Q: The target is a helix-turn-helix domain-containing protein from Streptomyces.

Target sequence: MPAANLEESVCGGYRAGRPAAAGGEALAALLGSTRARVLVHVAADPTATATDLVHRLGVSAATVSQHASVLRRSGLITTRRTGGSVRHAVTSLGHAVLDAHGMDGAR

Starting binder: MSEEEYILKLLKKKIKKFKKEIEESGGKGFDKDKVFVELIKEFQEKISKIEDEEERERGAKIFAKELREFAEYVKERQ

The two are predicted to dock like this:
């Protein structure tokens, strides 16, 4: 009865050029390309500061801050300040959204 | 009807309304930030009130799947 192995969950989170690429395009269409990249990078490195994100994304600090604000207000990330550093973390809903788009690799 | 099924019904109704707005406007005047905030924030607030953790997690996953389908719809209309 395993002929319906579409539920094979174990391709190591990868399938040749399929869910990750298509999901990334859909997420970018929904959120905007830069905002989607912010969310993905926050998920990939929970220890990253906002300054780290600026350098990794190659955009201004104002741009990172504006997109993070939208993500925070919608409930996909939280933001905290510690000793002059700003850090973001993806919420459980944010992880669910990323996972549904094939992009939640930071778990 | 469980709480997660009710929340899902509300989600599908809201997405249907947004799709109608997109179609009627021809894509102009559609405020993606408003839709994003209204859909995600409202559902996070509703899901957070569910006491049972497993039900909350199922609700979040189902919401995210519906959001992925909506994102595909939006992508096709770019």

A: All structures and binding outcomes here are computed, not measured.

Q: The binder's Lys75, in helix 3, lies against the target's Glu25, Ala26 and Ala29, forming a salt bridge with Glu25. What does Lys75Arg do?

A: It is predicted to be tolerated. Arginine keeps all three neighbors without the salt bridge, which suggests that pairing matters little. The starting design remains the baseline.

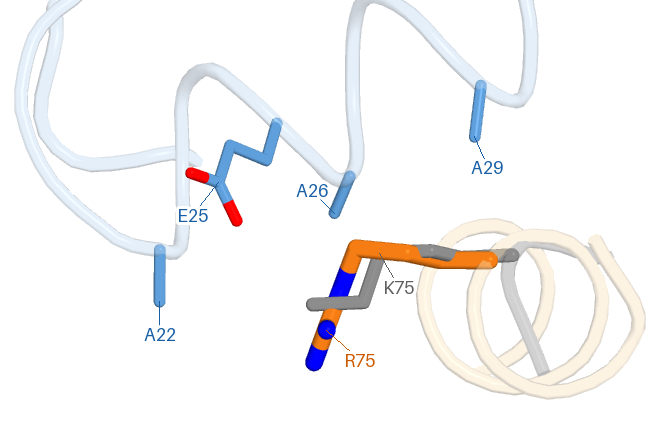
Lys75Arg beside the target's Glu25, Ala26 and Ala29, with the old side chain gray, the new one orange and target residues blue. Dashes in these pictures mark polar contacts in a single prediction; the text follows the consensus of the predictions, so the two can differ.

Q: Also in helix 3, Ala64 meets the target's Ala96 and Val97, and Glu72 meets its Ala26. What about Ala64Tyr with Glu72Trp?

A: The pair is predicted to be severely damaging, and no reliable bound arrangement emerges. Large rings may not fit where the helix lies close to the target, though either mutation could be responsible.

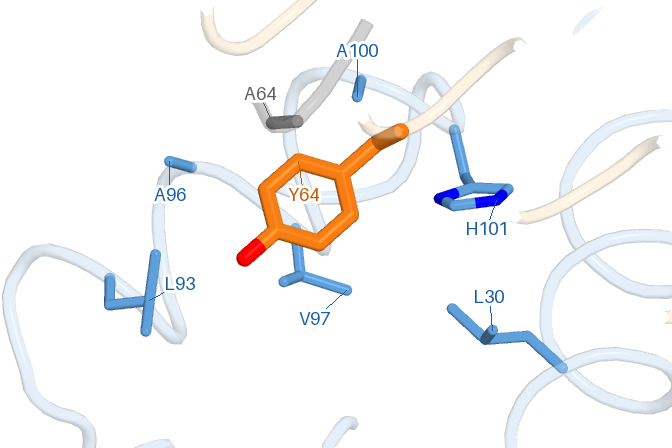
Ala64Tyr near the target's Ala96 and Val97.

Q: On that helix, Lys61 grazes the target's Ala96, while Leu67 rests on its Leu30 and Val97. And Lys61Phe with Leu67Ile?

A: This mutant is predicted to be very damaging. Phe61 finds no lasting partner, and Ile67 only brushes the target's Leu30, Val97 and His101. Isoleucine's earlier branching may spoil the hydrophobic fit, but its effect isn't isolated.

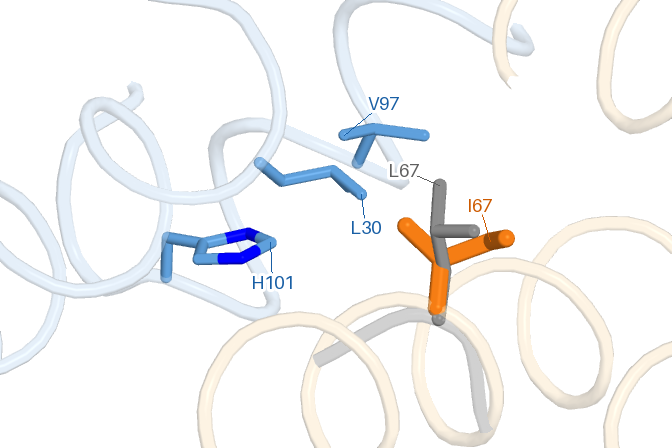
Leu67Ile with the target's Leu30, Val97 and His101.

Q: Lys41, in helix 2, touches the target's Ser74. Arg68, in helix 3, lies against the target's Ala100 and His101 and hydrogen-bonds to the Ala100 backbone. How do Lys41Ile and Arg68Phe fare?

A: Together they are predicted to be highly damaging. The binder's placement becomes uncertain, so contacts can't explain the result, although phenylalanine cannot supply arginine's hydrogen bond.

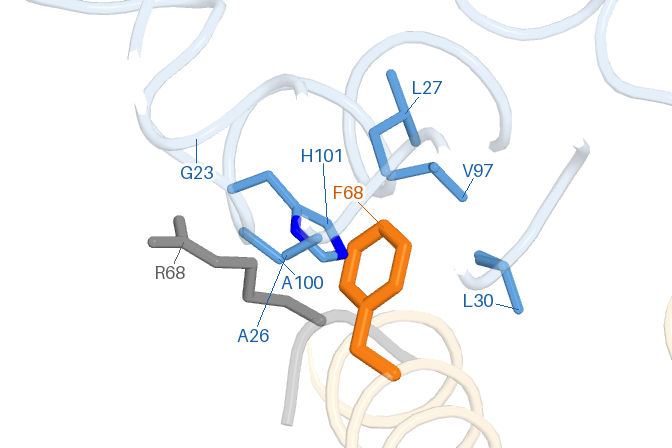
Arg68Phe near the target's Ala100 and His101.

Q: Ala60, in helix 3, just reaches the target's Leu93 and Ala96. What comes of Ala60Lys?

A: It is predicted to be advantageous and becomes the baseline. Lysine hydrogen-bonds to the target's Ser92 and settles against Leu93. Its length probably spans a gap that alanine left open.

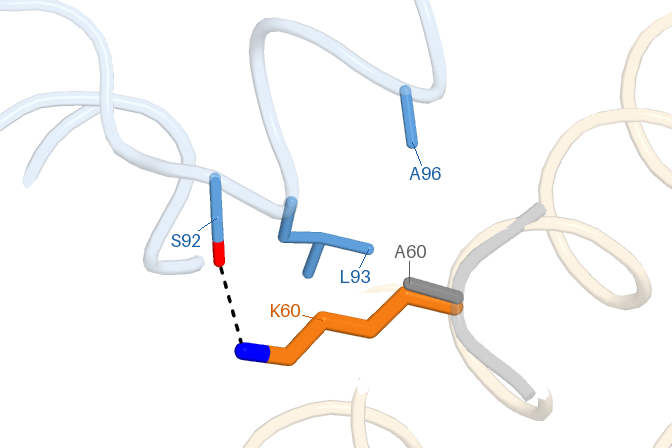
Ala60Lys with the target's Ser92, Leu93 and Ala96.

Q: Phe36, in helix 2, sits among the target's Leu31, Arg35, Val70, Leu71, Ser74 and Leu76. Lys61 now has no regular partner. What about Phe36Tyr with Lys61Ile?

A: That combination is predicted to be damaging. Tyr36 loses the target's Leu71, and Ile61 merely skims Ala96. The added hydroxyl may suit this largely nonpolar pocket poorly, though Ile61 could contribute.

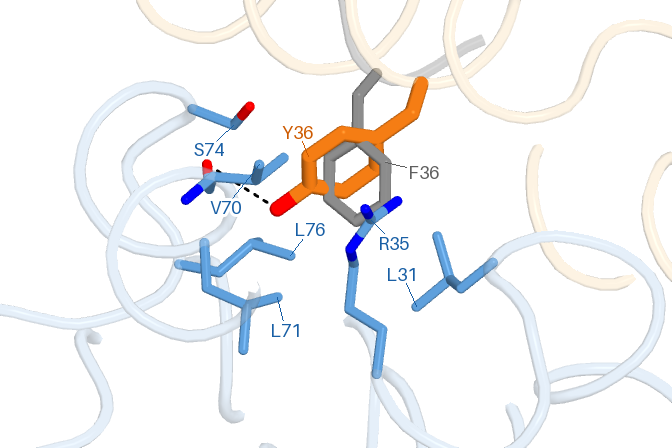
Phe36Tyr amid the target's Leu31, Arg35, Val70, Leu71, Ser74 and Leu76.

Q: And Arg68Phe alone, replacing the residue that bonds to the target's Ala100 backbone?

A: Even alone, it is predicted to be severely damaging. The ring still meets the target's Ala100 and His101, but the hydrogen bond is gone and contacts shift along the binder's helix 2. That bond may help anchor the binder.

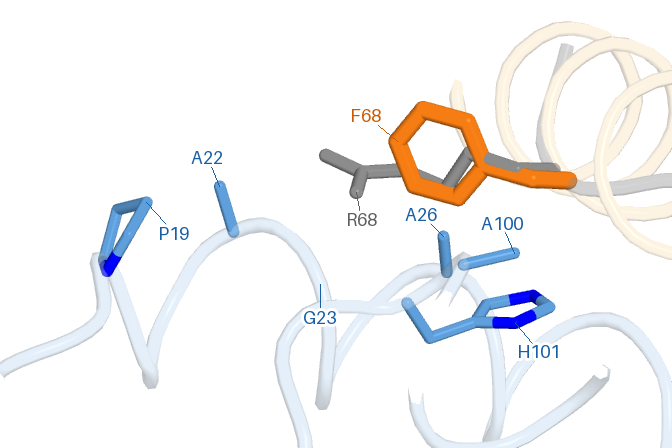
Arg68Phe beside the target's Ala100 and His101.

Q: Suppose that same arginine keeps its charge, as Arg68Lys, alongside Lys61Glu at the unpartnered position?

A: The mutant is predicted to be damaging, though less so. Lys68 touches the target's Ala100 and His101 without the hydrogen bond, and Glu61 stays unengaged. Positive charge alone seems insufficient, although the charge reversal at 61 may also count.

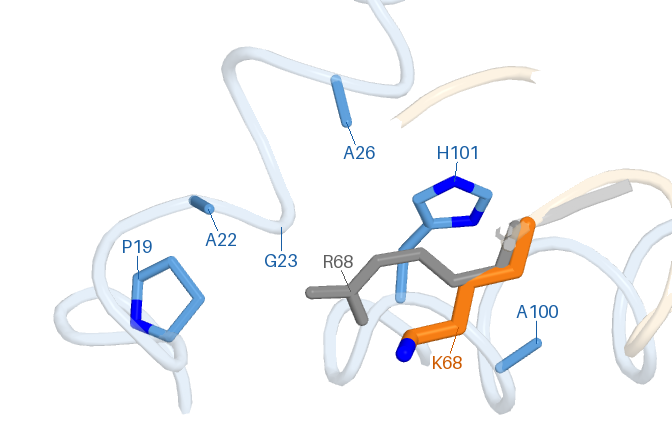
Arg68Lys beside the target's Ala100 and His101.

Q: Phe36 fills the pocket around the target's Leu31 and Val70, while neighboring Val37 has no consistent contact. What happens with Phe36Ser and Val37Leu?

A: The pair is predicted to be advantageous and joins the baseline. Ser36 touches the target's Leu30 and hydrogen-bonds to its backbone, while Leu37 reaches Arg35 and Val70. Leucine may take over part of the ring's role, but neither mutation can be credited separately.

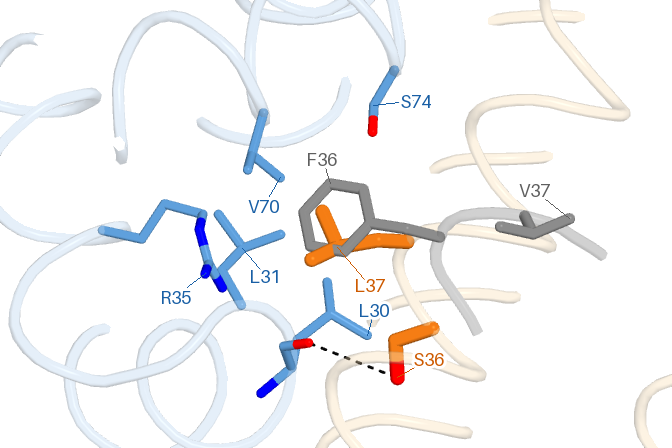
Phe36Ser and Val37Leu near the target's Leu30, Arg35 and Val70, with the old binder overlaid on the new pose.

Q: Ser36 now bonds to the target's Leu30, and Glu57, in helix 3, to its Ser92. What about Ser36Met with Glu57Tyr?

A: These are predicted to be tolerated, and the baseline stands. Both hydrogen bonds vanish, and Tyr57 has no stable partner. Met36 occupies much of the old phenylalanine pocket, while Leu37 loses the target's Arg35 and Val70. The binder's positions 36 and 37 may offer alternative ways to cover this patch.

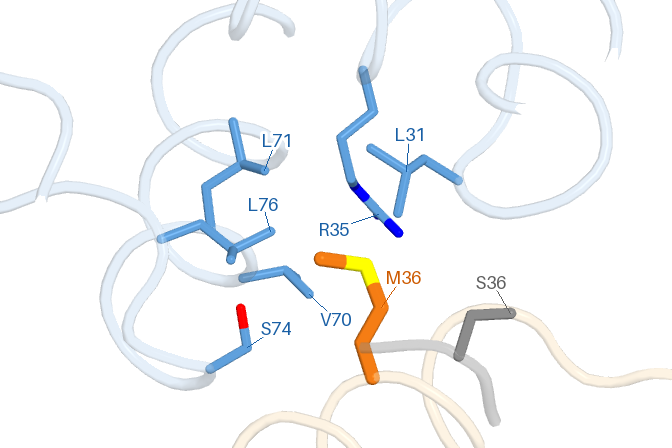
Ser36Met among the target's Leu31, Arg35, Val70, Leu71 and Ser74, with the old binder overlaid on the new pose.

Q: In helix 2, Asp33 touches the target's Leu31 and forms a salt bridge with its Arg35, while Gln44 meets its Leu93. How do Asp33Val and Gln44Asn fare?

A: They are predicted to be advantageous, and both enter the baseline. Val33 lies against the target's Leu31 and Gly32, and Asn44 adds Gly75 while keeping Leu93. Closer packing at either site may outweigh losing the salt bridges of the binder's Asp33 and Lys75.

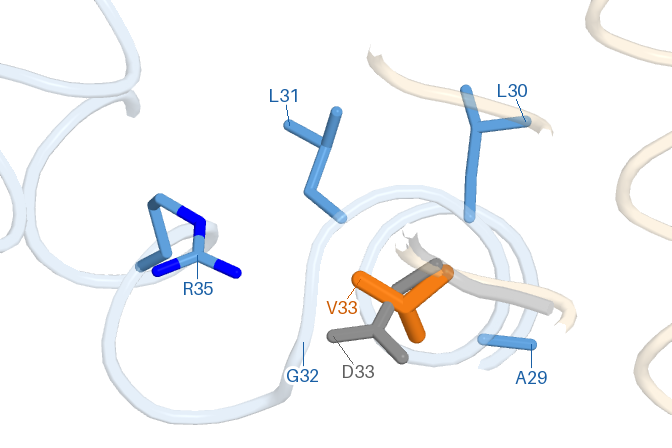
Asp33Val with the target's Leu31, Gly32 and Arg35.

Q: Ala71, in helix 3, rests on the target's Ala26 and Leu30, and the terminal Gln78 on its Ala29. And Ala71Met with Gln78Gly?

A: This mutant is predicted to be damaging. Met71 keeps only Leu30, and the binder's Gly78 and Val74 both lose Ala29. Methionine may push the helix away, or glycine may loosen its end.

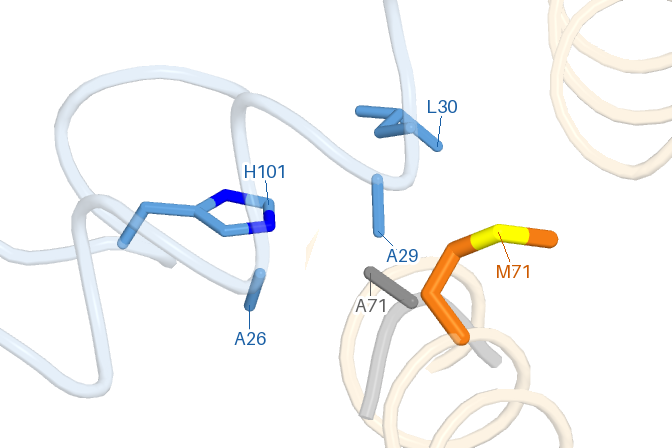
Ala71Met near the target's Ala26, Ala29 and Leu30.

Q: Ile40, in helix 2, lies against the target's Ser74 and Leu76. What does Ile40Gln do?

A: It is predicted to be strongly damaging. Glutamine holds no lasting contact, and the binder's Lys41, Arg68 and Val74 each lose some packing. A polar amide probably cannot replace isoleucine on this hydrophobic spot.

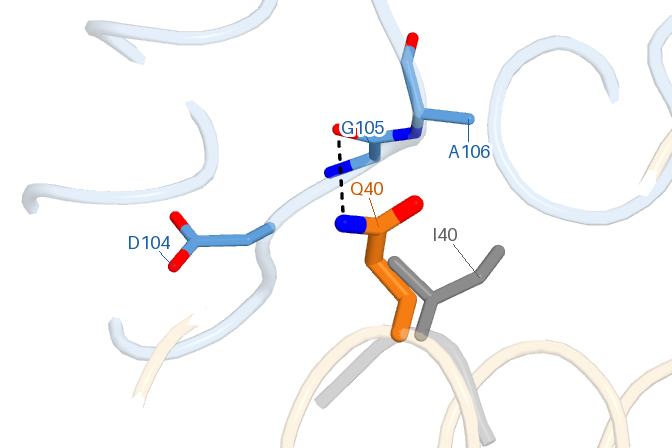
Ile40Gln with the target's Asp104, Gly105 and Ala106, with the old binder overlaid on the new pose.

Q: Glu57 and Lys60 both hydrogen-bond to the target's Ser92, and Lys60 also touches its Leu93. What about Glu57Ser with Lys60Arg?

A: The pair is predicted to be tolerated, leaving the baseline unchanged. Ser57 disengages, while Arg60 lies against Ser92 and Leu93 without a hydrogen bond. Reach at position 60 therefore seems more important than the bond.

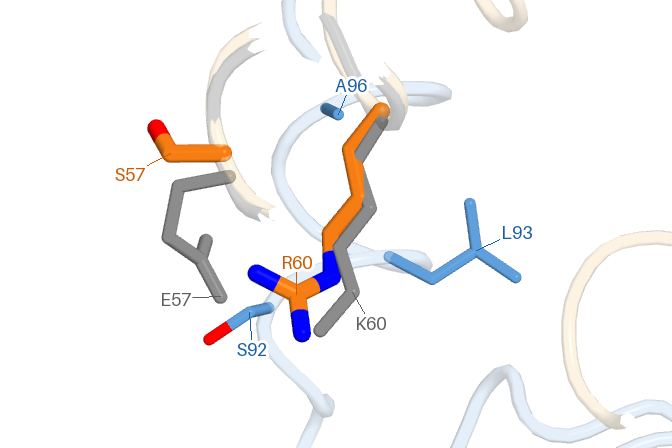
Glu57Ser and Lys60Arg near the target's Ser92, Leu93 and Ala96.

Q: Val33 touches the target's Leu31 and Gly32. What comes of Val33Lys?

A: It is predicted to be tolerated, with no clear gain, so valine stays. Lysine keeps both contacts, presumably through its hydrocarbon stem.

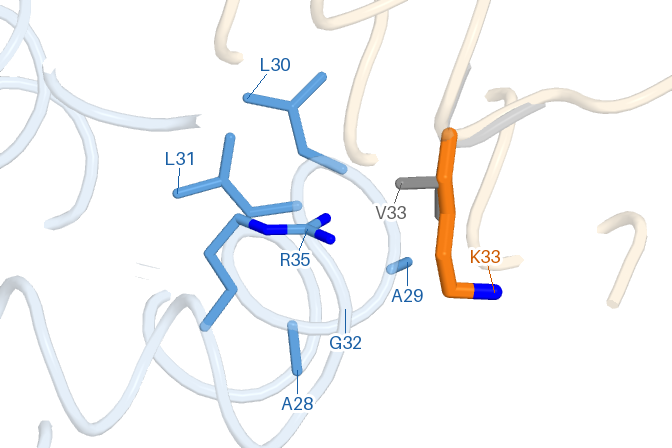
Val33Lys beside the target's Leu31, Gly32 and Arg35.

Q: In helix 3, Lys61 grazes the target's Ala96, and Lys65 its Ala100. And Lys61Gly with Lys65Arg?

A: These are predicted to be tolerated and are not carried forward. Both contacts stay marginal, suggesting that these positions contribute little directly.

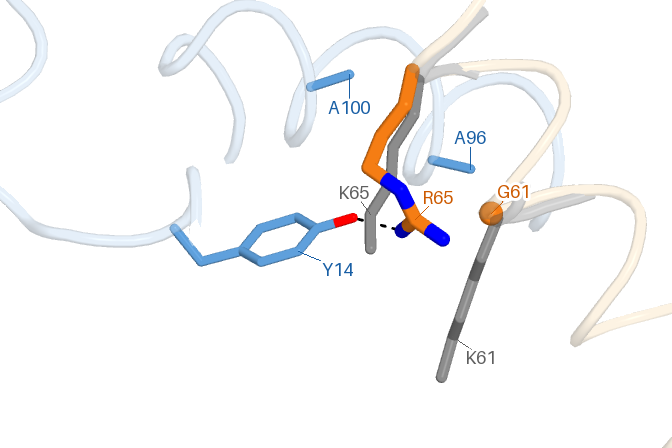
Lys61Gly and Lys65Arg near the target's Ala96 and Ala100.

Q: Which design comes out best?

A: The one carrying Asp33Val, Phe36Ser, Val37Leu, Gln44Asn and Ala60Lys. It is predicted to bind far better than the starting design, with a confidently modelled interface.

Final binder: MSEEEYILKLLKKKIKKFKKEIEESGGKGFDKVKVSLELIKEFNEKISKIEDEEERERGKKIFAKELREFAEYVKERQ

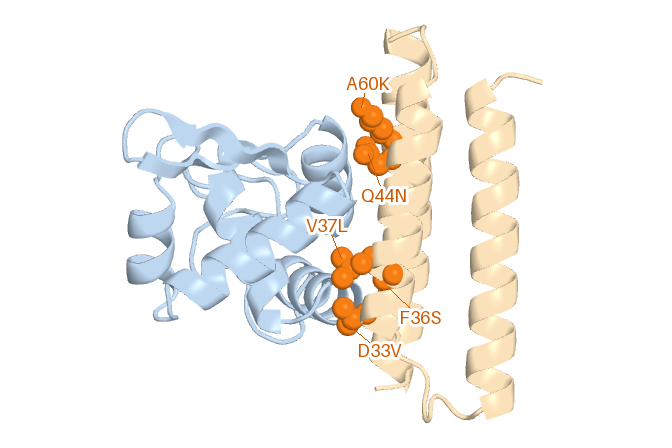
The final complex, with the target pale blue, the binder pale orange and side chains that differ from the start as orange spheres.

Q: What does this target want from a binder?

A: The predictions favor two helices covering a mostly nonpolar surface. The clearest preferences, from single mutations, are hydrophobic Ile40 against the target's Ser74 and Leu76, Arg68 bonding to its Ala100 backbone, and a long lysine or arginine at 60 reaching its Ser92 and Leu93.

Paired mutations give weaker support for keeping the binder's Ala64 and Ala71 small and retaining Leu67 against the target's Leu30. They also favor Ser36 with Leu37, whose leucine covers the target's Val70, and Val33 with Asn44. The salt bridges to the target's Glu25 and Arg35 look dispensable.

The changes to avoid are glutamine at 40, losing arginine at 68 and, more tentatively, tyrosine at 36 or bulk where helix 3 lies close to the target.